# Designing a minibinder for a carboxymuconolactone decarboxylase-like protein

The target is a bacterial carboxymuconolactone decarboxylase-like domain-containing protein.

Target sequence: MAKSLEDQKKDRARIQNLYFDGLQGEKVFDLWKSFDPELALDLTHFVSGNMYSREKISHKTRQLITISALTAMEKTEELRVHIYGALNVGCKPDEIAEVIFQMFTYCGAPAVNSGLKALRSVLNERGLNLTHDE

Starting binder: SKNDYYYDPDEPLTEEDFEDVLDQYVPDLAEEVLGGPPEKFKDEPYGKKVMEVLRENKAKSMELFKETGGKIMSFGFSHDDVVEEAKKR

The two are predicted to dock like this:
């Protein structure tokens, strides 16, 4: 069943806060909006309001799937955003690292190295420990 | 501020809409913090503390939204913030 525009608007607000609270720098929506405000709304309603708002899998699982895809594609700037979002929903740093390492099987060392650098960069930004000493 | 990312003047929420958003956000965040449906943890001390934190933050968020005429849409907490605050109690 198609989600109403009002529900997409509310789900966008919920999802963007759930994932991206505290994220600094230019948001992807603002980049889109700078070129075409109406299209930017359509796109964010679809991405945040319709796709990421789905509940068939947990938010943790949804972010880890996204991280694996972005690692494989070596999209480091977008990967940092979703690592940040994964941490916001309670994924642990060693869980995120495990997902990135698993991509070695499909993408080899360059993609994994870039993914691990992205993870380290986000952990440093948030003041989180890279090791599992607790 | 960390709330500026979530405010969009081209798509403002009414007070009713924002409360609906928070009523869905709170259970979502609670489930991620607790590792399962909040009702399964309702009689556990940690589960009670988590829900207390979330109810208090919702109330503060609604108060701020009302006081500013909807200009500030603060959710006030992330997963780690809720965990940290619940542990203090």
């Amino acid at each position: 069943m198609a989600k109403s525009l009002e529900d997409q608007k509310k789900d966008r607000a919920r999802i963007q806060n759930l994932y991206f609270d505290g994220l600094q720098g230019e948001k992807v929506f603002d980049l889109w909006k700078s070129f075409d405000p109406e299209l930017a709304l359509d796109l964010t309603h679809f991405v945040s309001g319709n796709m990421y708002s789905r509940e068939k899998i947990s938010h943790k699982t949804r972010q880890l799937i996204t991280i694996s895809a972005l690692t494989a594609m070596e999209k480091t700037e977008e990967l940092r955003v979703h690592i940040y979002g994964a941490l916001n929903v309670g994924c642990k740093p060693d869980e995120i690292a495990e997902v990135i390492f698993q991509m070695f099987t499909y993408c080899g060392a360059p993609a994994v190295n870039s993914g691990l650098k992205a993870l380290r960069s986000v952990l440093n930004e948030r003041g989180l420990n890279l090791t599992h000493d607790e | 501020s960390k709330n500026d990312y979530y405010y969009d003047p081209d798509e403002p929420l009414t007070e009713e809409d924002f409360e609906d958003v928070l009523d869905q956000y709170v259970p979502d965040l609670a489930e991620e913090v607790l590792g399962g449906p909040p009702e399964k943890f309702k009689d556990e001390p940690y589960g009670k503390k988590v829900m207390e934190v979330l109810r208090e933050n919702k109330a503060k968020s609604m108060e701020l939204f009302k006081e500013t005429g909807g200009k500030i849409m603060s959710f006030g907490f992330s997963h780690d913030d809720v965990v940290e605050e619940a542990k203090k109690r």

However reasonable they seem, all structures and binding effects here are computed, not measured.

## Binder helix 1 and the loop before helix 3

Step 1. Binder Glu31, in helix 1, has no lasting contact with the target. Can E31Y matter?

Prediction: Computed binding goes up, and E31Y joins the current lead. Tyr31 makes no lasting contact either. Elsewhere, binder Phe75 gains a backbone hydrogen bond to target Asn17 while other packing is lost, so the contacts offer no clear explanation.

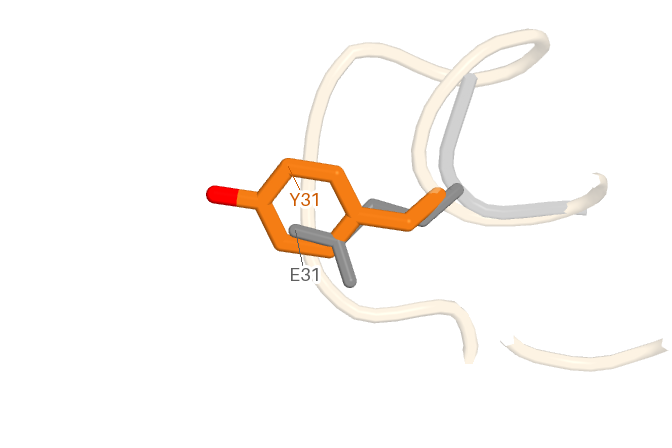
E31Y, with the old side chain gray and the new one orange; target residues, otherwise blue, are too distant to appear. Only one of the repeated predictions is pictured each time, with dashes for its possible hydrogen bonds; the text goes by what most predictions agree on, which may be fewer bonds.

Step 2. Next door, binder Glu32 hydrogen-bonds to the backbone of target His59 and lies against Lys60. What does E32K do?

Prediction: It is predicted to weaken binding greatly, and no reliable pose emerges. A positive charge beside target Lys60 is probably repelled.

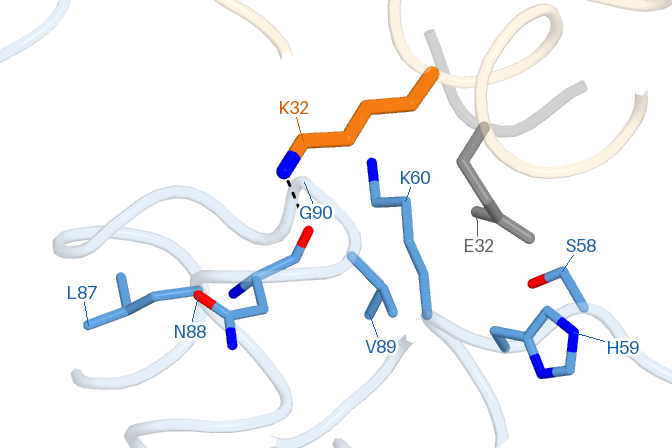
E32K near target His59, Lys60 and Val89.

Step 3. Binder Phe75, in the loop before helix 3, rests on target Asn17 and bonds to it through its own backbone. How does F75L fare?

Prediction: Computed binding goes down. Leucine keeps both contacts, but binder Gln24 loses its hydrogen bond to target Arg14, so the cost may be indirect.

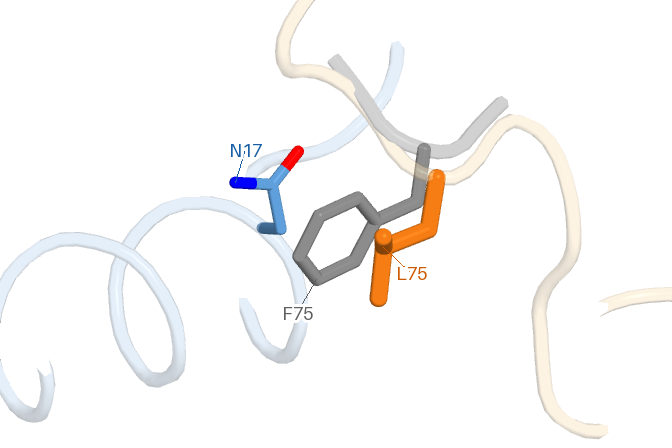
F75L beside target Asn17.

Step 4. Can E32H, bringing a largely neutral ring, stand in for binder Glu32 at target His59 and Lys60?

Prediction: The edit is predicted to impair binding. His32 touches target His59 and Val89 and bonds to the Val89 backbone, but leaves Lys60. The order of glutamate, histidine, then lysine suggests a preference for negative charge.

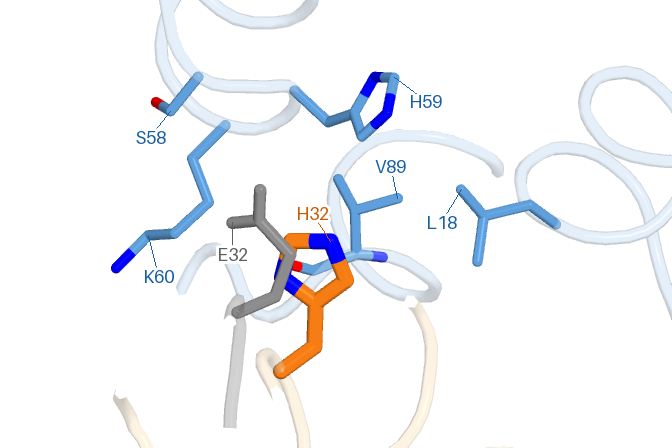
E32H among target His59, Lys60 and Val89.

Step 5. Binder loop residue Ser78 touches target Asp21 and Asn88. What follows from S78N?

Prediction: S78N is predicted to strengthen binding and is carried forward. Asn78 adds a hydrogen bond to target Asn88, probably because its amide reaches farther than serine's hydroxyl.

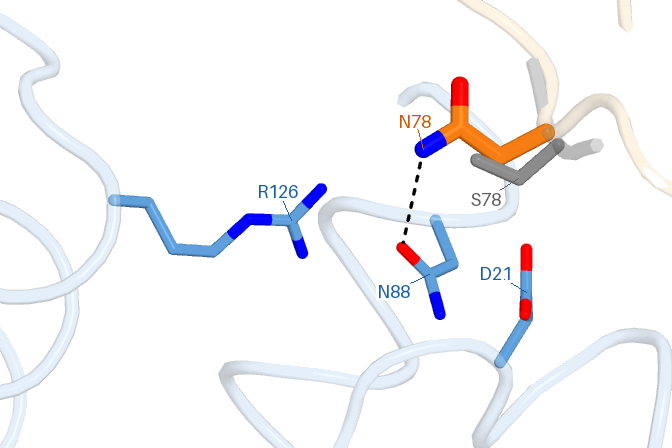
S78N with target Asp21, Asn88 and Arg126.

## The target's lysines and arginines

Step 6. In binder helix 1, Asp17 lies against target Lys10 near Glu6, and Gln24 hydrogen-bonds to target Arg14. What happens with D17E and Q24E together?

Prediction: Computed binding is essentially unchanged, and neither edit is kept. Glu17 and Glu24 form salt bridges with target Lys9 and Arg14, respectively, but repulsion from nearby target Glu6 and Asp11 may cancel the benefit.

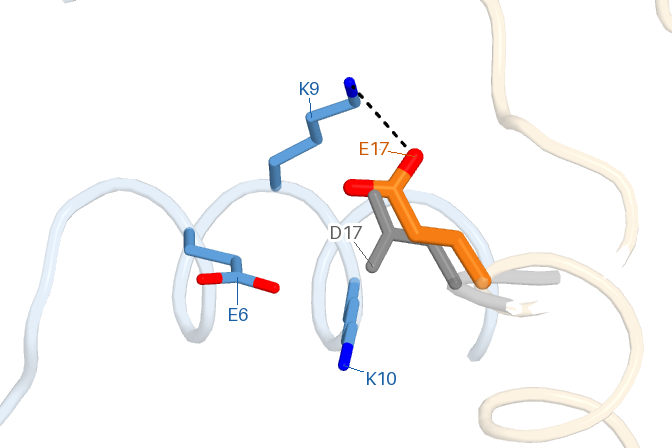
D17E near target Glu6, Lys9 and Lys10.

Step 7. Asp10, in the binder's opening loop, forms a salt bridge with target Lys33. What is the effect of D10Y?

Prediction: It is predicted to weaken binding. Tyr10 leans on target Lys33, and binder Asp8 also loses its bridge to that lysine. Packing apparently cannot replace the lost charge pairing.

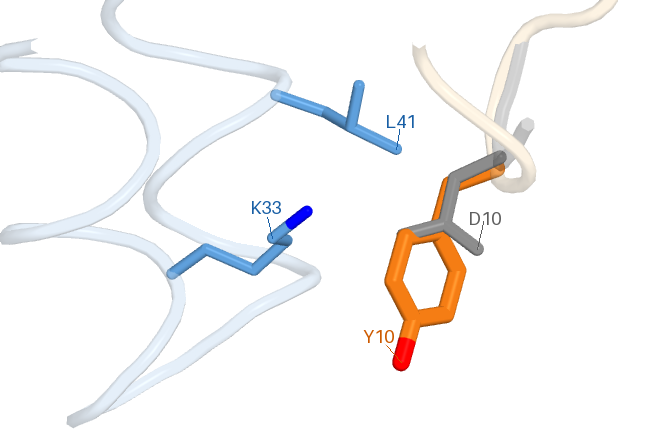
D10Y with target Lys33 and Leu41.

Step 8. In the current lead, binder Glu32 bonds to the backbones of target His59 and Lys60 and pairs with the lysine's charge. How does E32K fare in this setting?

Prediction: Computed binding goes down sharply, again without a dependable pose. Turning an attraction into a repulsion is the likely cause.

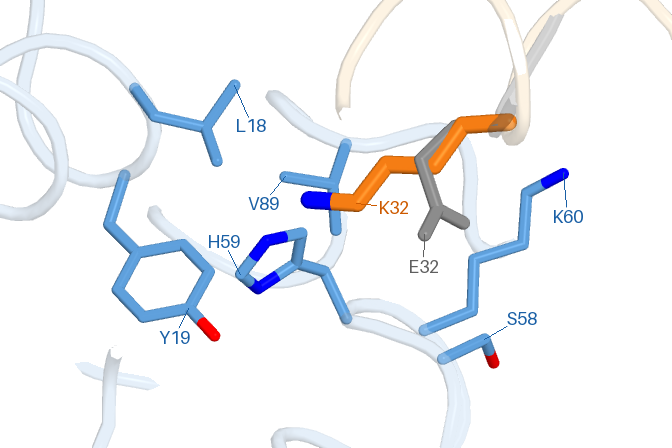
E32K laid onto the earlier design's pose, near target His59 and Lys60.

## Around target Leu18 and Asn88

Step 9. Binder Leu29, in helix 1, touches target Leu18, while binder Asn78 hydrogen-bonds to target Asn88. What do L29I and N78Y do together?

Prediction: The pair is predicted to impair binding severely. Both new residues touch the same partners, but Tyr78 lacks the hydrogen bond. That loss may contribute, though neither edit is tested alone.

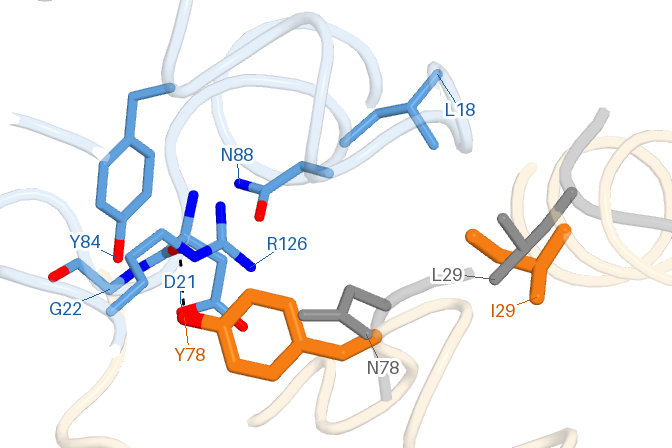
N78Y and L29I with target Leu18, Asp21 and Asn88.

Step 10. His79, in binder helix 3, shares a backbone-to-backbone hydrogen bond with target Asn88 and sits against Val89 and Gly90. Does H79L change anything?

Prediction: Computed binding goes down steeply, and the binder's placement becomes uncertain. Leucine has the same backbone groups, so histidine's flat, polar ring probably matters to the fit.

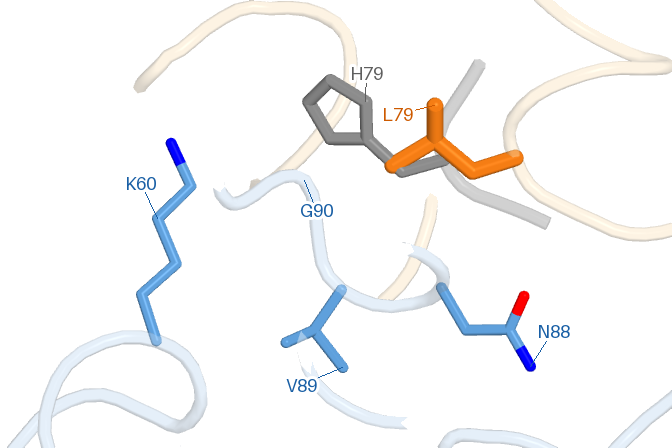
H79L beside target Asn88, Val89 and Gly90.

Step 11. Tyr25, in binder helix 1, lies on target Arg14 and Leu18, while binder loop residue Phe77 has no consistent target partner. What comes of Y25I with F77M?

Prediction: Together they are predicted to improve binding greatly, and both enter the current lead. Ile25 meets target Arg14 and Asn17, while Met77 only grazes target Asp21. The compact isoleucine may seat better against the target helix, but the credit cannot be divided.

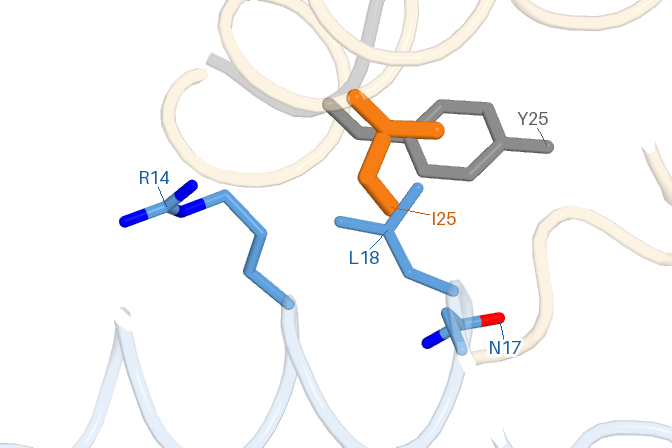
Y25I against target Arg14, Asn17 and Leu18.

## Along the target's N-terminal helix

Step 12. Val21, in binder helix 1, nestles among target Lys10, Ala13 and Arg14, and binder loop residue Ser74 just brushes target Asn17. How do V21W and S74N fare?

Prediction: They are predicted to weaken binding drastically, leaving no trustworthy pose. Tryptophan may be too large for valine's niche, although S74N could share the blame.

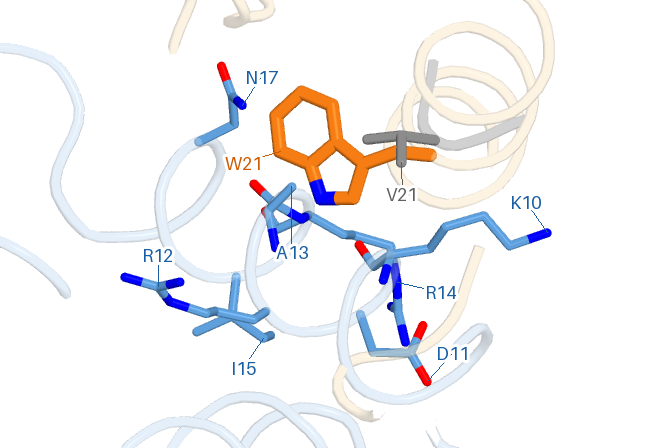
V21W laid onto the earlier design's pose, among target Lys10, Ala13 and Arg14.

Step 13. Binder loop residue Met73 uses its backbone to hydrogen-bond with target Asn17. What does M73S bring?

Prediction: Computed binding goes down markedly. Ser73 still bonds to target Asn17, but binder Ile25 and Phe75 lose contacts with it. Methionine may help hold the loop in shape.

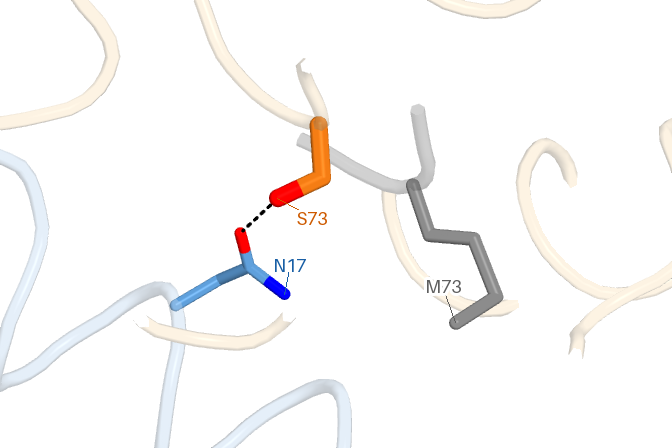
M73S beside target Asn17.

Step 14. Binder Asp10 still pairs with target Lys33, and binder Asp17 rests on target Lys10. What if D10Y and D17E are combined?

Prediction: Computed binding stays about level, so the current lead stands. Tyr10 trades its salt bridge for packing, while Glu17 gains a bridge to target Lys9. These may offset each other, or D10Y may cost less now that binder Asp8 has already let go of target Lys33.

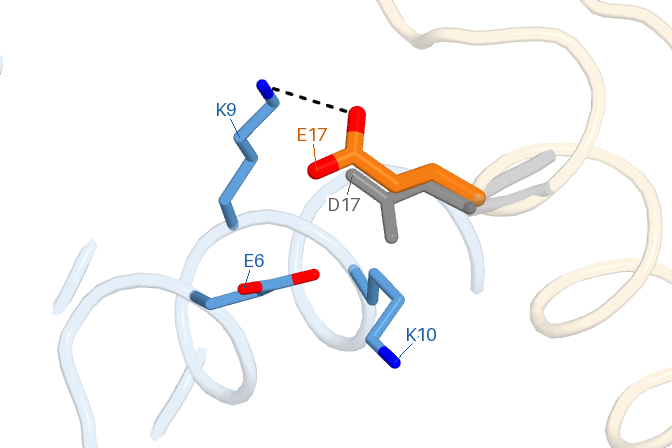
D17E with target Glu6, Lys9 and Lys10.

## The binder's loops and helix 3

Step 15. Binder Asn78 touches and hydrogen-bonds to target Asn88. How does N78L, similar in size but nonpolar, compare?

Prediction: It is predicted to impair binding heavily. Leu78 makes no stable target contact, the pose shifts, and binder Asp8 and Glu11 lose their salt bridges to target Arg12. The amide seems to help anchor the binder.

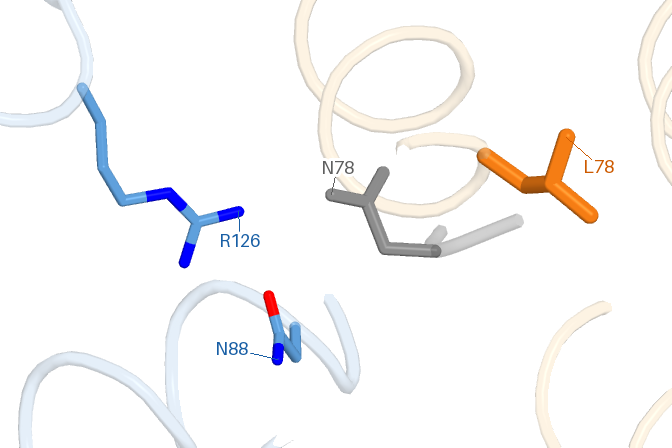
N78L near target Asn88 and Arg126.

Step 16. Binder loop residue Glu11 forms a salt bridge with target Arg12, bonds to His45 and touches Lys9 and Leu41. Binder His79 meets target Asn88, Val89 and Gly90. What do E11D and H79V do?

Prediction: Computed binding goes far down, with no convincing pose. Aspartate may fall short of glutamate's partners, but H79L suggests that losing the histidine could be enough.

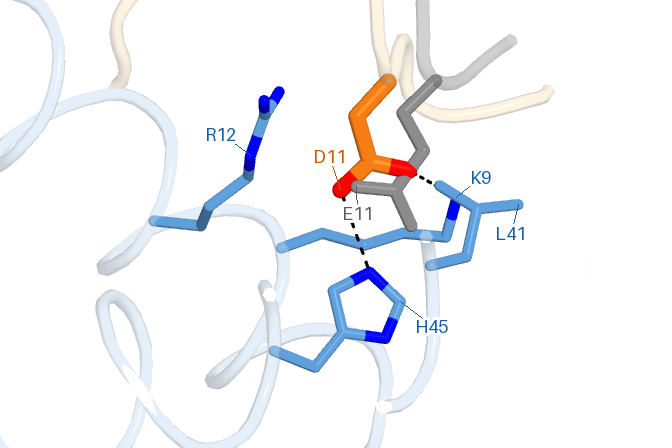
E11D among target Lys9, Arg12, Leu41 and His45.

## The whole interface

The best design, from step 11, carries Y25I, E31Y, F77M and S78N and is predicted to bind far better than the start.

Its sequence: SKNDYYYDPDEPLTEEDFEDVLDQIVPDLAYEVLGGPPEKFKDEPYGKKVMEVLRENKAKSMELFKETGGKIMSFGMNHDDVVEEAKKR

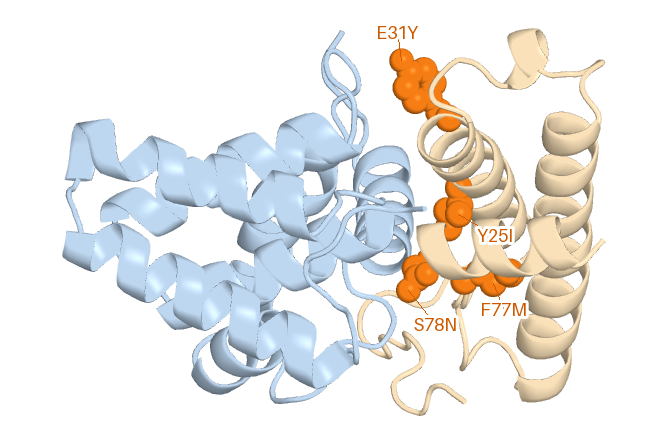
The final complex, with the target pale blue, the binder pale orange and side chains that differ from the start as orange spheres.

The predictions favor a binder that meets this target's positive charges with acids: Asp8 and Glu11 at target Arg12, Asp10 at target Lys33, Asp20 at target Lys10, Asp28 at target Arg14 and, most clearly, Glu32 beside target Lys60. They also favor binder Asn78 and His79 around target Asn88, and binder Met73 and Phe75 at target Asn17. Compact hydrophobic residues at binder positions 21 and 25 appear to suit the target helix, though that evidence, like the case for Met77, comes from paired edits. Binder Tyr31 is favored without an evident contact.

They argue against a positive charge at binder position 32, leucine at 78 or 79, serine at 73 and, tentatively, bulk at 21. Extra salt bridges close to the target's own acids bring no clear predicted gain.